Substitutions in a nanobody designed against a LysR family regulator

The starting design is a 115-residue nanobody (VHH) that sits against a mostly helical surface of a LysR family transcriptional regulator from Pseudomonadota. The target sequence may cover just one domain of that protein.

Target: MDIVDELKAFVATARTGSFTAGAEQLGVSNRLTSKYVAELEARLGARLLQRTTRKVGLAPGGEDLLARAPAVLDG

Starting nanobody: QVQLVESGGALVQPGGSLRLSCAASGFTDNAYVMRWYRQAPGKEREWVAGMLYIVGFTSYEDSVKGRFTISRDDARNTVYLQMNSLKPEDTAVYYCNVDSDSDYWGQGTQVTVSS

Modelled complex:
């Protein structure tokens, strides 16, 4: 699938702390947003997100990726 | 068309070091994932390390963390796997893989760790 779309889904979900809010930003379903992030995690062999009691947070790999990805997506 | 060429496989003693190369050609952008897999005799192929090329994000299987390092050389469009503190358990054919618009594989390079 398209790695750029998967990166966009990760960034939107990470920034908003929510699959629902991230999906709204992207203009796609909650299910598709979650699928994109899961596909990205599988490609990289790394957990990027983790759930807390209230929202979606970042695993350590996710913190590193979020620091890098926006510059590429904006370019 | 995408082409991948691995090199650098050799026979080394336990505790030794080796650097594998994966030279890639035929890509139109840098939005791809380069991965290293390995397959030991009689075992399933296993993921070793990965890099999301355009951002330089890297990840490693637990058994190689701290010993293996994936890196890139943009000028040569090449990804490296630096393998240190090699153990007999690292003996395998090592494959370069690229996941982009399709799934591309190299032919493999043999690494043998033995005294």
């Amino acid at each position: 699938m398209d790695i750029v779309d998967e990166l966009k889904a990760f960034v939107a979900t990470a920034r908003t702390g929510s699959f629902t809010a991230g999906a709204e930003q992207l203009g796609v379903s909650n299910r598709l947003t979650s699928k994109y992030v899961a596909e990205l995690e599988a490609r990289l062999g790394a957990r990027l997100l983790q759930r807390t009691t209230r929202k979606v947070g970042l695993a350590p790999g996710g913190e590193d990726l979020l620091a890098r990805a926006p510059a590429v997506l904006d370019g | 068309q995408v082409q991948l060429v691995e090199s650098g496989g050799a026979l080394v003693q336990p505790g030794g070091s080796l650097r594998l190369s994966c030279a890639a050609s035929g890509f139109t952008d840098n939005a791809y994932v380069m991965r290293w897999y390995r397959q030991a005799p009689g075992k399933e192929r296993e993921w070793v390390a990965g890099m999301l090329y355009i951002v330089g994000f890297t990840s490693y299987e637990d058994s190689v963390k701290g010993r293996f390092t994936i890196s890139r050389d943009d000028a040569r469009n090449t990804v490296y796997l630096q393998m240190n503190s090699l153990k007999p358990e690292d003996t395998a054919v090592y494959y370069c893989n690229v996941d982009s618009d399709s799934d591309y594989w190299g032919q493999g390079t043999q690494v043998t760790v033995s005294s």

All structures and binding changes here are computational predictions, with no measurement to confirm them. Numbering is sequential along each chain and follows no antibody scheme.

In CDR2, the binder's F57 lies against target L44, A46, G61, D64 and L65. Binder L52 meets target L7, I54 meets target V72, and V55 rests on target R68 and V72, with a backbone hydrogen bond to R68. Binder S59 hydrogen bonds to the backbone of target L44.

In CDR1, V33 touches target R43 and L44, and R35 hydrogen bonds to the R43 backbone. Framework W47 covers target G45, and D99 in CDR3 forms a salt bridge with target R43. Each mutant is made from and compared with the working design, meaning the best one so far.

1. L52R+G56V is a far poorer predicted binder and is dropped. Binder L52 rests on target L7 and G56 grazes target R68, but the mutant has no reliable pose. A charge in a nonpolar site could be responsible, as could a branched residue restricting the loop where glycine was. The pair does not separate these effects.

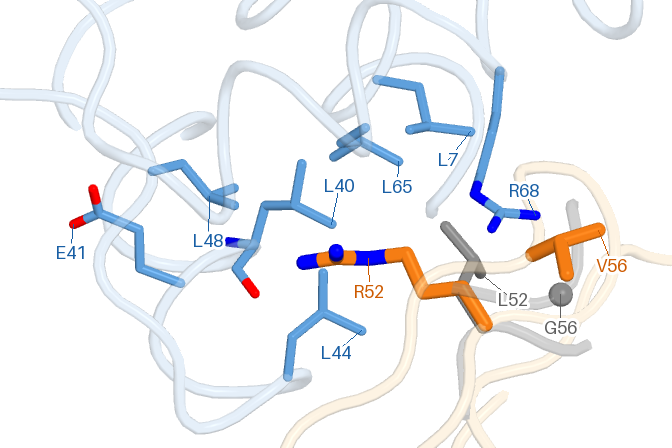
L52R+G56V laid onto the earlier pose, with old side chains in gray, new ones in orange, and target residues including L7, L44 and R68 in blue. The close-ups each come from a single predicted structure, whose polar contacts are dashed; the text counts only contacts that most of the models share.

2. A31F+V55T has higher predicted affinity and becomes the working design. Binder A31 only brushes target I3 and V4, whereas F31 packs against V4. T55 keeps valine's contacts with target R68 and V72, including the backbone hydrogen bond, and adds L65. The ring plausibly covers more nonpolar surface while threonine preserves valine's shape, though neither can be credited alone.

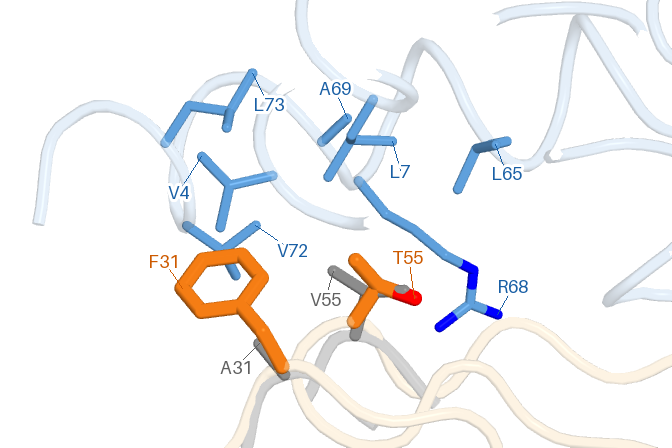
A31F+V55T with target V4, L7, L65, R68 and V72.

3. F57Y is disfavored by the calculation, so F57 stays. Tyrosine still lies against target L44, G61, D64 and L65, but loses A46. Its only addition is a hydroxyl, which suggests that this largely nonpolar site lacks either the room or a hydrogen-bonding partner for one.

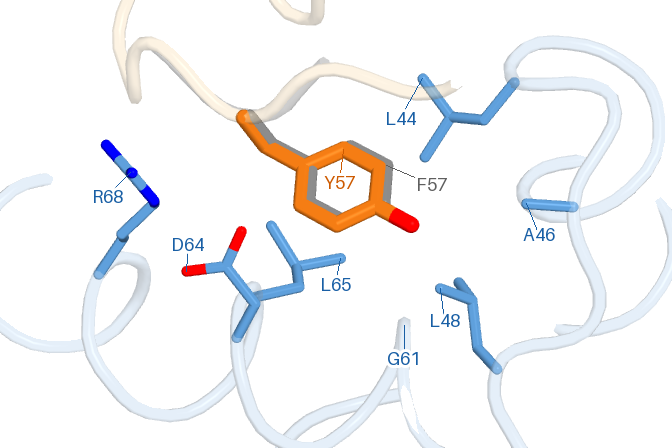
F57Y among target L44, A46, L48, G61, D64 and L65.

4. L52I lowers predicted affinity and is not kept. Binder residue 52 trades target L7 for L44 and L65. Elsewhere, binder F31 gains target I3 and W47 gains target L44, while V33 loses target L44 and F57 loses target A46. Moving the side chain's branch closer to the backbone seems to disturb the surrounding fit, even with hydrophobicity preserved.

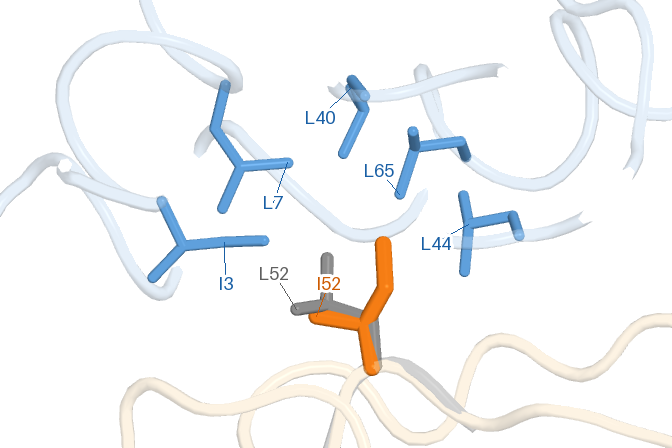
L52I beside target L7, L44 and L65.

5. I54A is a better predicted binder and is carried forward. Isoleucine packs against target V72, which alanine hardly reaches, and binder F31 now makes contact with V72. One reading is that trimming position 54 lets the ring settle onto that nonpolar surface, so giving up one contact makes way for a more useful one.

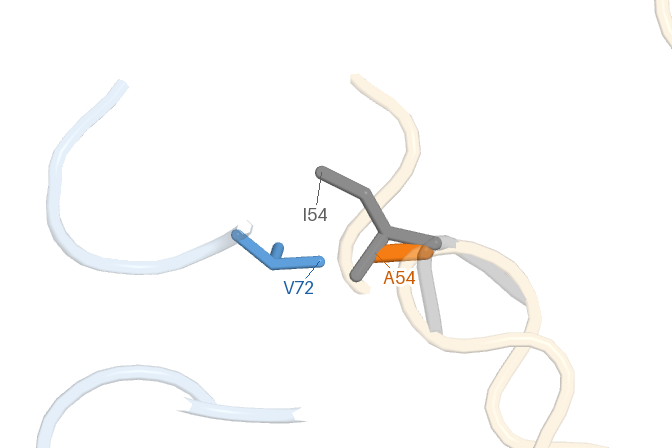
I54A next to target V72.

6. G56A+D99Y leaves predicted affinity about the same and is not adopted. Binder A56 grazes target R68, as glycine does. Y99 still lies along target R43, replaces the salt bridge with a hydrogen bond and reaches target I3, while binder F57 loses target L48. These gains and losses may roughly cancel.

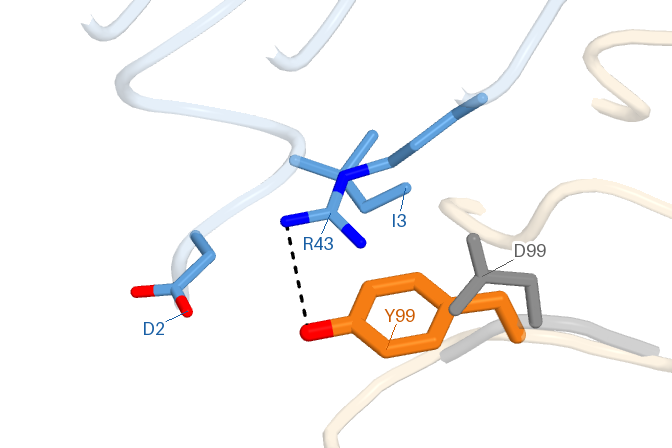
D99Y with target D2, I3 and R43.

7. Y53I is favored by the calculation and joins the working design. Neither side chain has a lasting contact with the target, but binder F31 now also reaches target L7. The benefit may be indirect, perhaps through a change in how CDR2 sits beside CDR1.

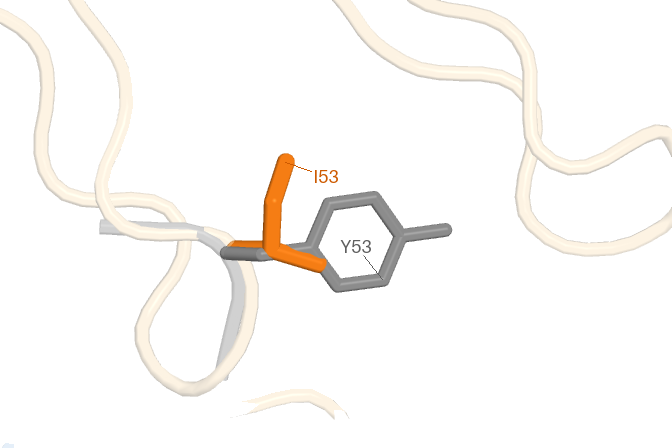
Y53I, with no target residue near enough to draw.

8. F57R+S59A is far less likely to bind, by the model, and is discarded. In the working design, F57 nestles among target L44, A46, L48, G61, D64 and L65, and S59 hydrogen bonds to the L44 backbone. The mutant cannot be placed with confidence. Arginine probably suits that nonpolar site badly, and alanine lacks serine's hydroxyl, so either could contribute.

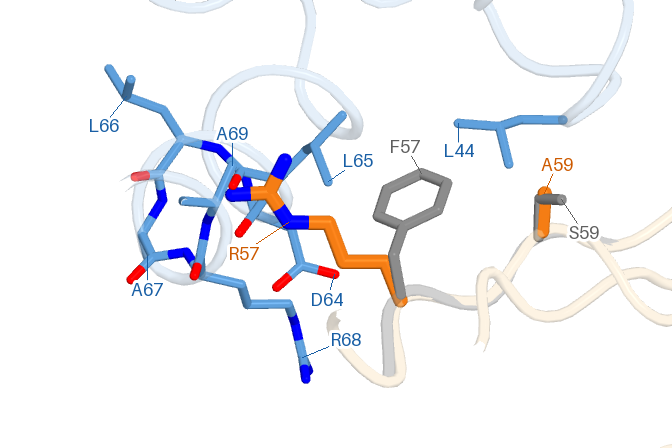
F57R+S59A laid onto the earlier pose, near target L44, D64, L65 and R68.

9. S100G makes little difference to predicted affinity, and S100 stays. Serine only skims target R43, and glycine has similarly faint contact with target M1, I3 and R43. This CDR3 side chain appears to contribute little at the edge of the interface.

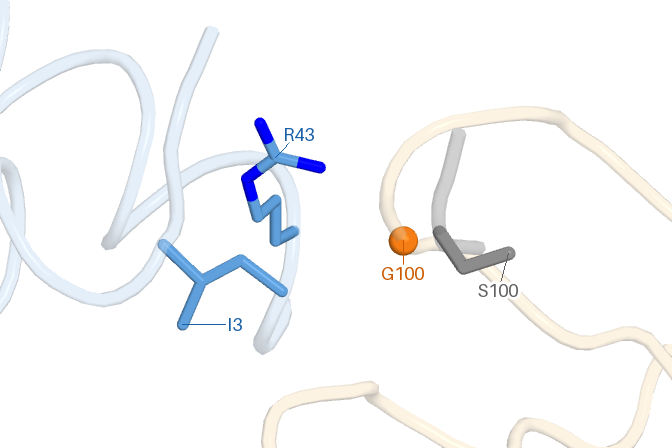
S100G beside target I3 and R43.

10. M34L+D103E raises predicted affinity, and both substitutions are kept. Neither binder position, in CDR1 or CDR3, touches the target steadily before or after. Both changes are conservative, one staying hydrophobic and the other acidic, and the contacts do not explain the gain.

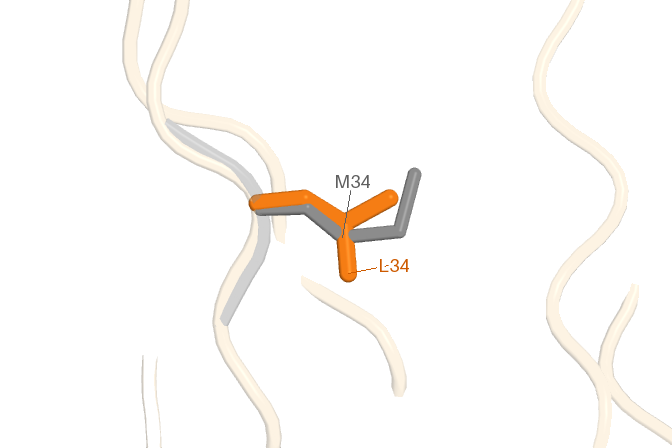
M34L, with no target residue close enough to show.

11. V33Y gives much lower predicted affinity, so V33 remains. Tyrosine keeps valine's contacts with target R43 and L44, adds I3 and L40, and hydrogen bonds to target E6. However, binder F31 loses target L7. The larger side chain may wedge into the interface and disturb neighboring packing at a cost its new contacts cannot repay.

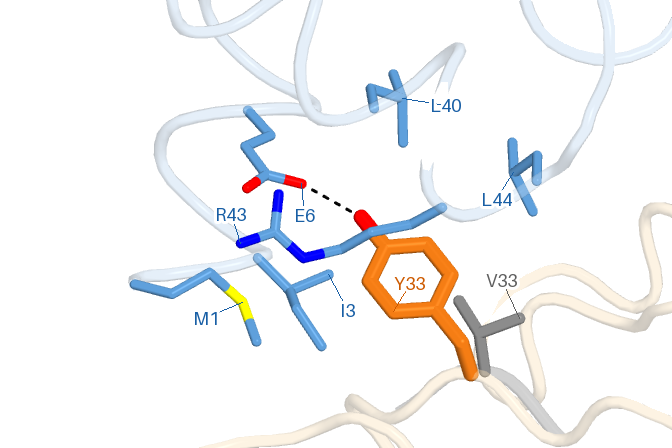
V33Y among target I3, E6, L40, R43 and L44.

12. F31V+R35A is strongly disfavored by the calculation and is dropped. Binder F31 spans target V4, L7 and V72, and R35 hydrogen bonds to the backbone of target R43, but no dependable pose emerges for the mutant. Valine lacks the ring's reach and alanine's side chain cannot donate a hydrogen bond. Either loss could matter.

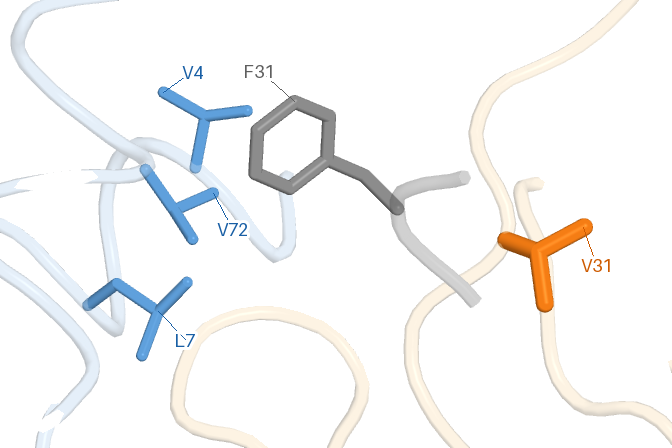
F31V laid onto the earlier pose, with target V4, L7 and V72.

13. L52A is a much poorer predicted binder, and L52 is retained. Leucine rests against target L7, while the alanine mutant has no convincing placement. Shortening the side chain probably leaves a hydrophobic gap. Taken with L52I, this suggests that both leucine's size and its shape count.

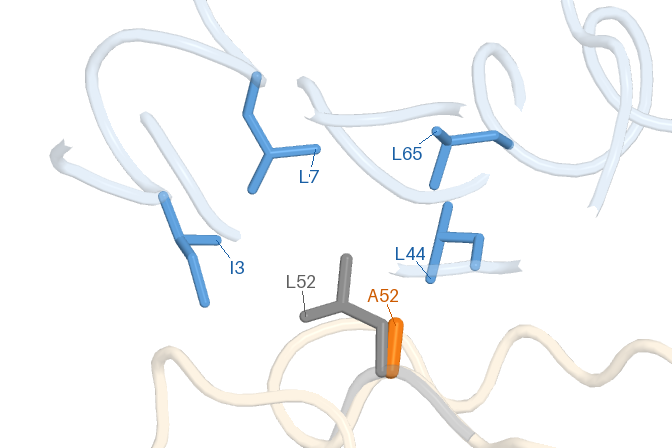
L52A laid onto the earlier pose, near target I3, L7, L44 and L65.

14. R35Y is less likely to bind, by the model, and is set aside. Tyrosine preserves the hydrogen bond to the backbone of target R43, but binder D99 loses its salt bridge to that residue. Target L44 also loses binder V33 and gains L52. Arginine may therefore help organize this area in a way that a rigid ring does not.

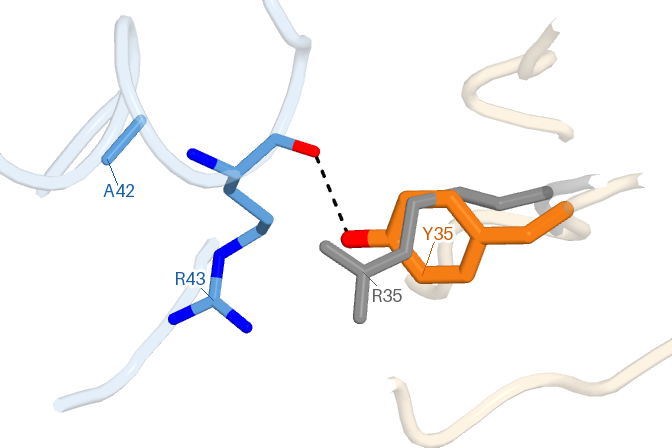
R35Y beside target A42 and R43.

15. T55P sharply lowers predicted affinity, so T55 stays. Proline still packs against target L65, R68 and V72, and binder A54 gains contact with V72, but the backbone hydrogen bond to R68 disappears. Proline has no amide hydrogen and restricts backbone geometry, either of which could break a bond that the packing apparently cannot replace.

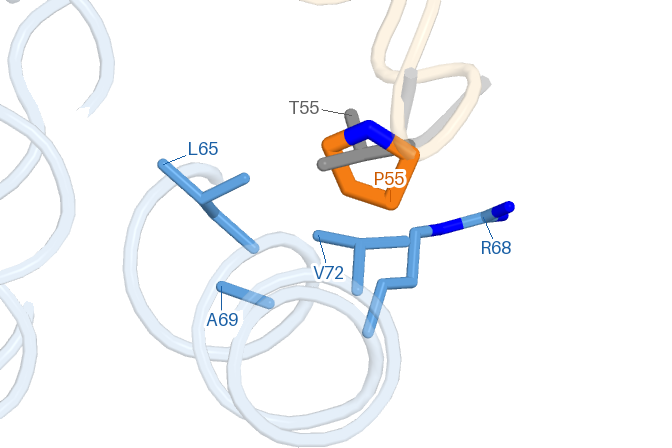
T55P with target L65, R68, A69 and V72.

16. S100N is neither favored nor disfavored by the calculation, leaving the working design unchanged. Serine brushes target I3 and R43, and asparagine brushes only R43. Binder R35 loses its hydrogen bond to the R43 backbone without evident cost, which suggests that this bond alone is not decisive.

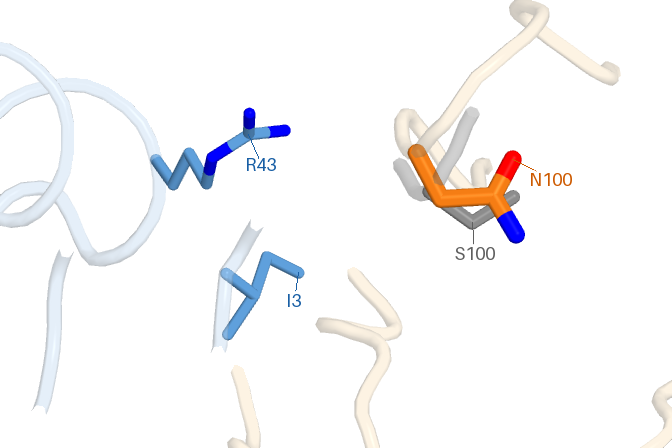
S100N near target I3 and R43.

17. A54Y is much less likely to bind, by the model, and is rejected. Tyrosine packs against target V72, which alanine scarcely meets, and binder G56 gains a backbone hydrogen bond to target R68. Binder F31, however, loses target L7. As with isoleucine here, bulk seems to interfere with the seating of F31.

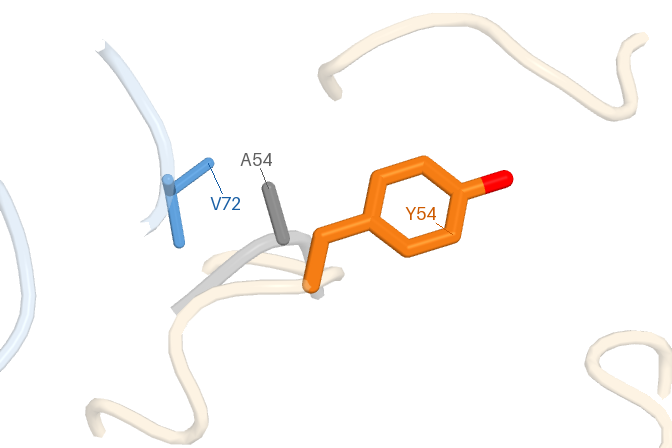
A54Y next to target V72.

18. F31I has far lower predicted affinity, and F31 is kept. The ring bridges target V4, L7 and V72, whereas the isoleucine mutant yields no trustworthy pose. Hydrophobicity alone seems insufficient. Since the starting design does find a pose with alanine here, isoleucine's branched shape may be a problem in addition to the missing ring.

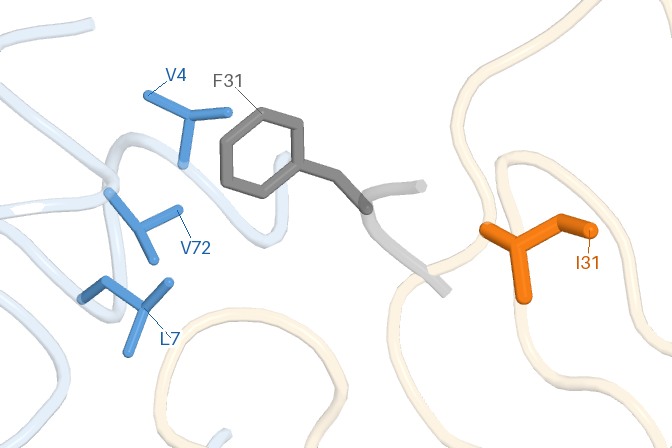
F31I laid onto the earlier pose, with target V4, L7 and V72.

19. T55Y+F57G is heavily disfavored by the calculation and is discarded. Binder T55 sits on target L65, R68 and V72, and F57 fills the site around target L44 and L65, but the mutant cannot be positioned reliably. Tyrosine may crowd the helix while glycine leaves the ring's site empty, and their shares of the loss are unknown.

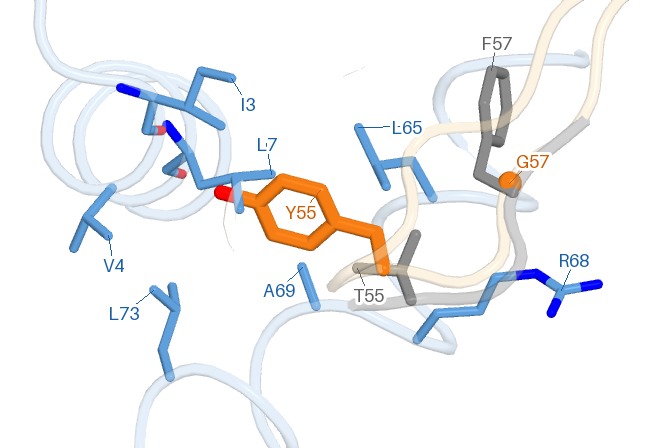
T55Y+F57G laid onto the earlier pose, with target residues including L7, L65, R68 and A69.

The best design overall is mutant 10, which carries A31F+M34L+Y53I+I54A+V55T+D103E. It is a far better predicted binder than the start, and its interface is modelled with confidence.

Final nanobody: QVQLVESGGALVQPGGSLRLSCAASGFTDNFYVLRWYRQAPGKEREWVAGMLIATGFTSYEDSVKGRFTISRDDARNTVYLQMNSLKPEDTAVYYCNVDSDSEYWGQGTQVTVSS

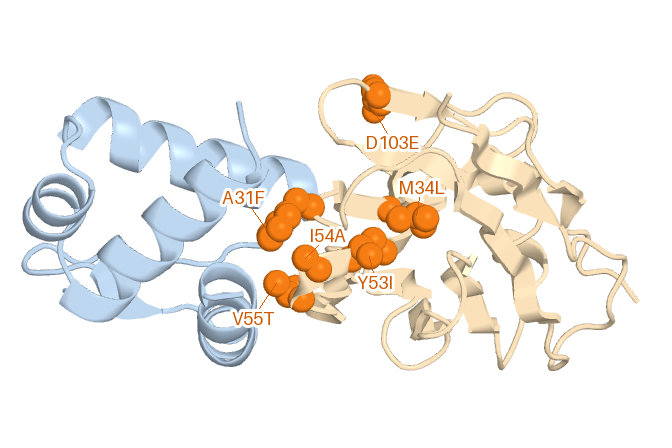
The whole final complex, with the target in pale blue, the binder in pale orange and side chains that differ from the start as orange spheres.

Against this target, the predictions favor closely fitted nonpolar side chains. Binder position 31 does best with phenylalanine across target V4, L7 and V72, position 52 with leucine against target L7, and position 57 with phenylalanine in the site around target L44, A46, L48 and L65. Their neighbors are best kept compact: valine at 33, alanine at 54, and a small residue such as threonine at 55 that preserves the backbone hydrogen bond to target R68.

The favored polar arrangement has binder R35 and D99 engaging target R43, and S59 bonding to the backbone of target L44. Arginine is preferred to tyrosine at 35. S59 is never tested alone, and the D99 salt bridge looks replaceable in the one pair that changes it. Position 100 tolerates glycine or asparagine, and isoleucine is preferred to tyrosine at 53 despite having no steady target contact.

The predictions argue against tyrosine at binder positions 33, 54 or 57, proline at 55, isoleucine at 31, and a shorter or differently branched residue at 52. Extra contacts are no guarantee of higher predicted affinity, especially when F31 loses its hold on target L7 along the way.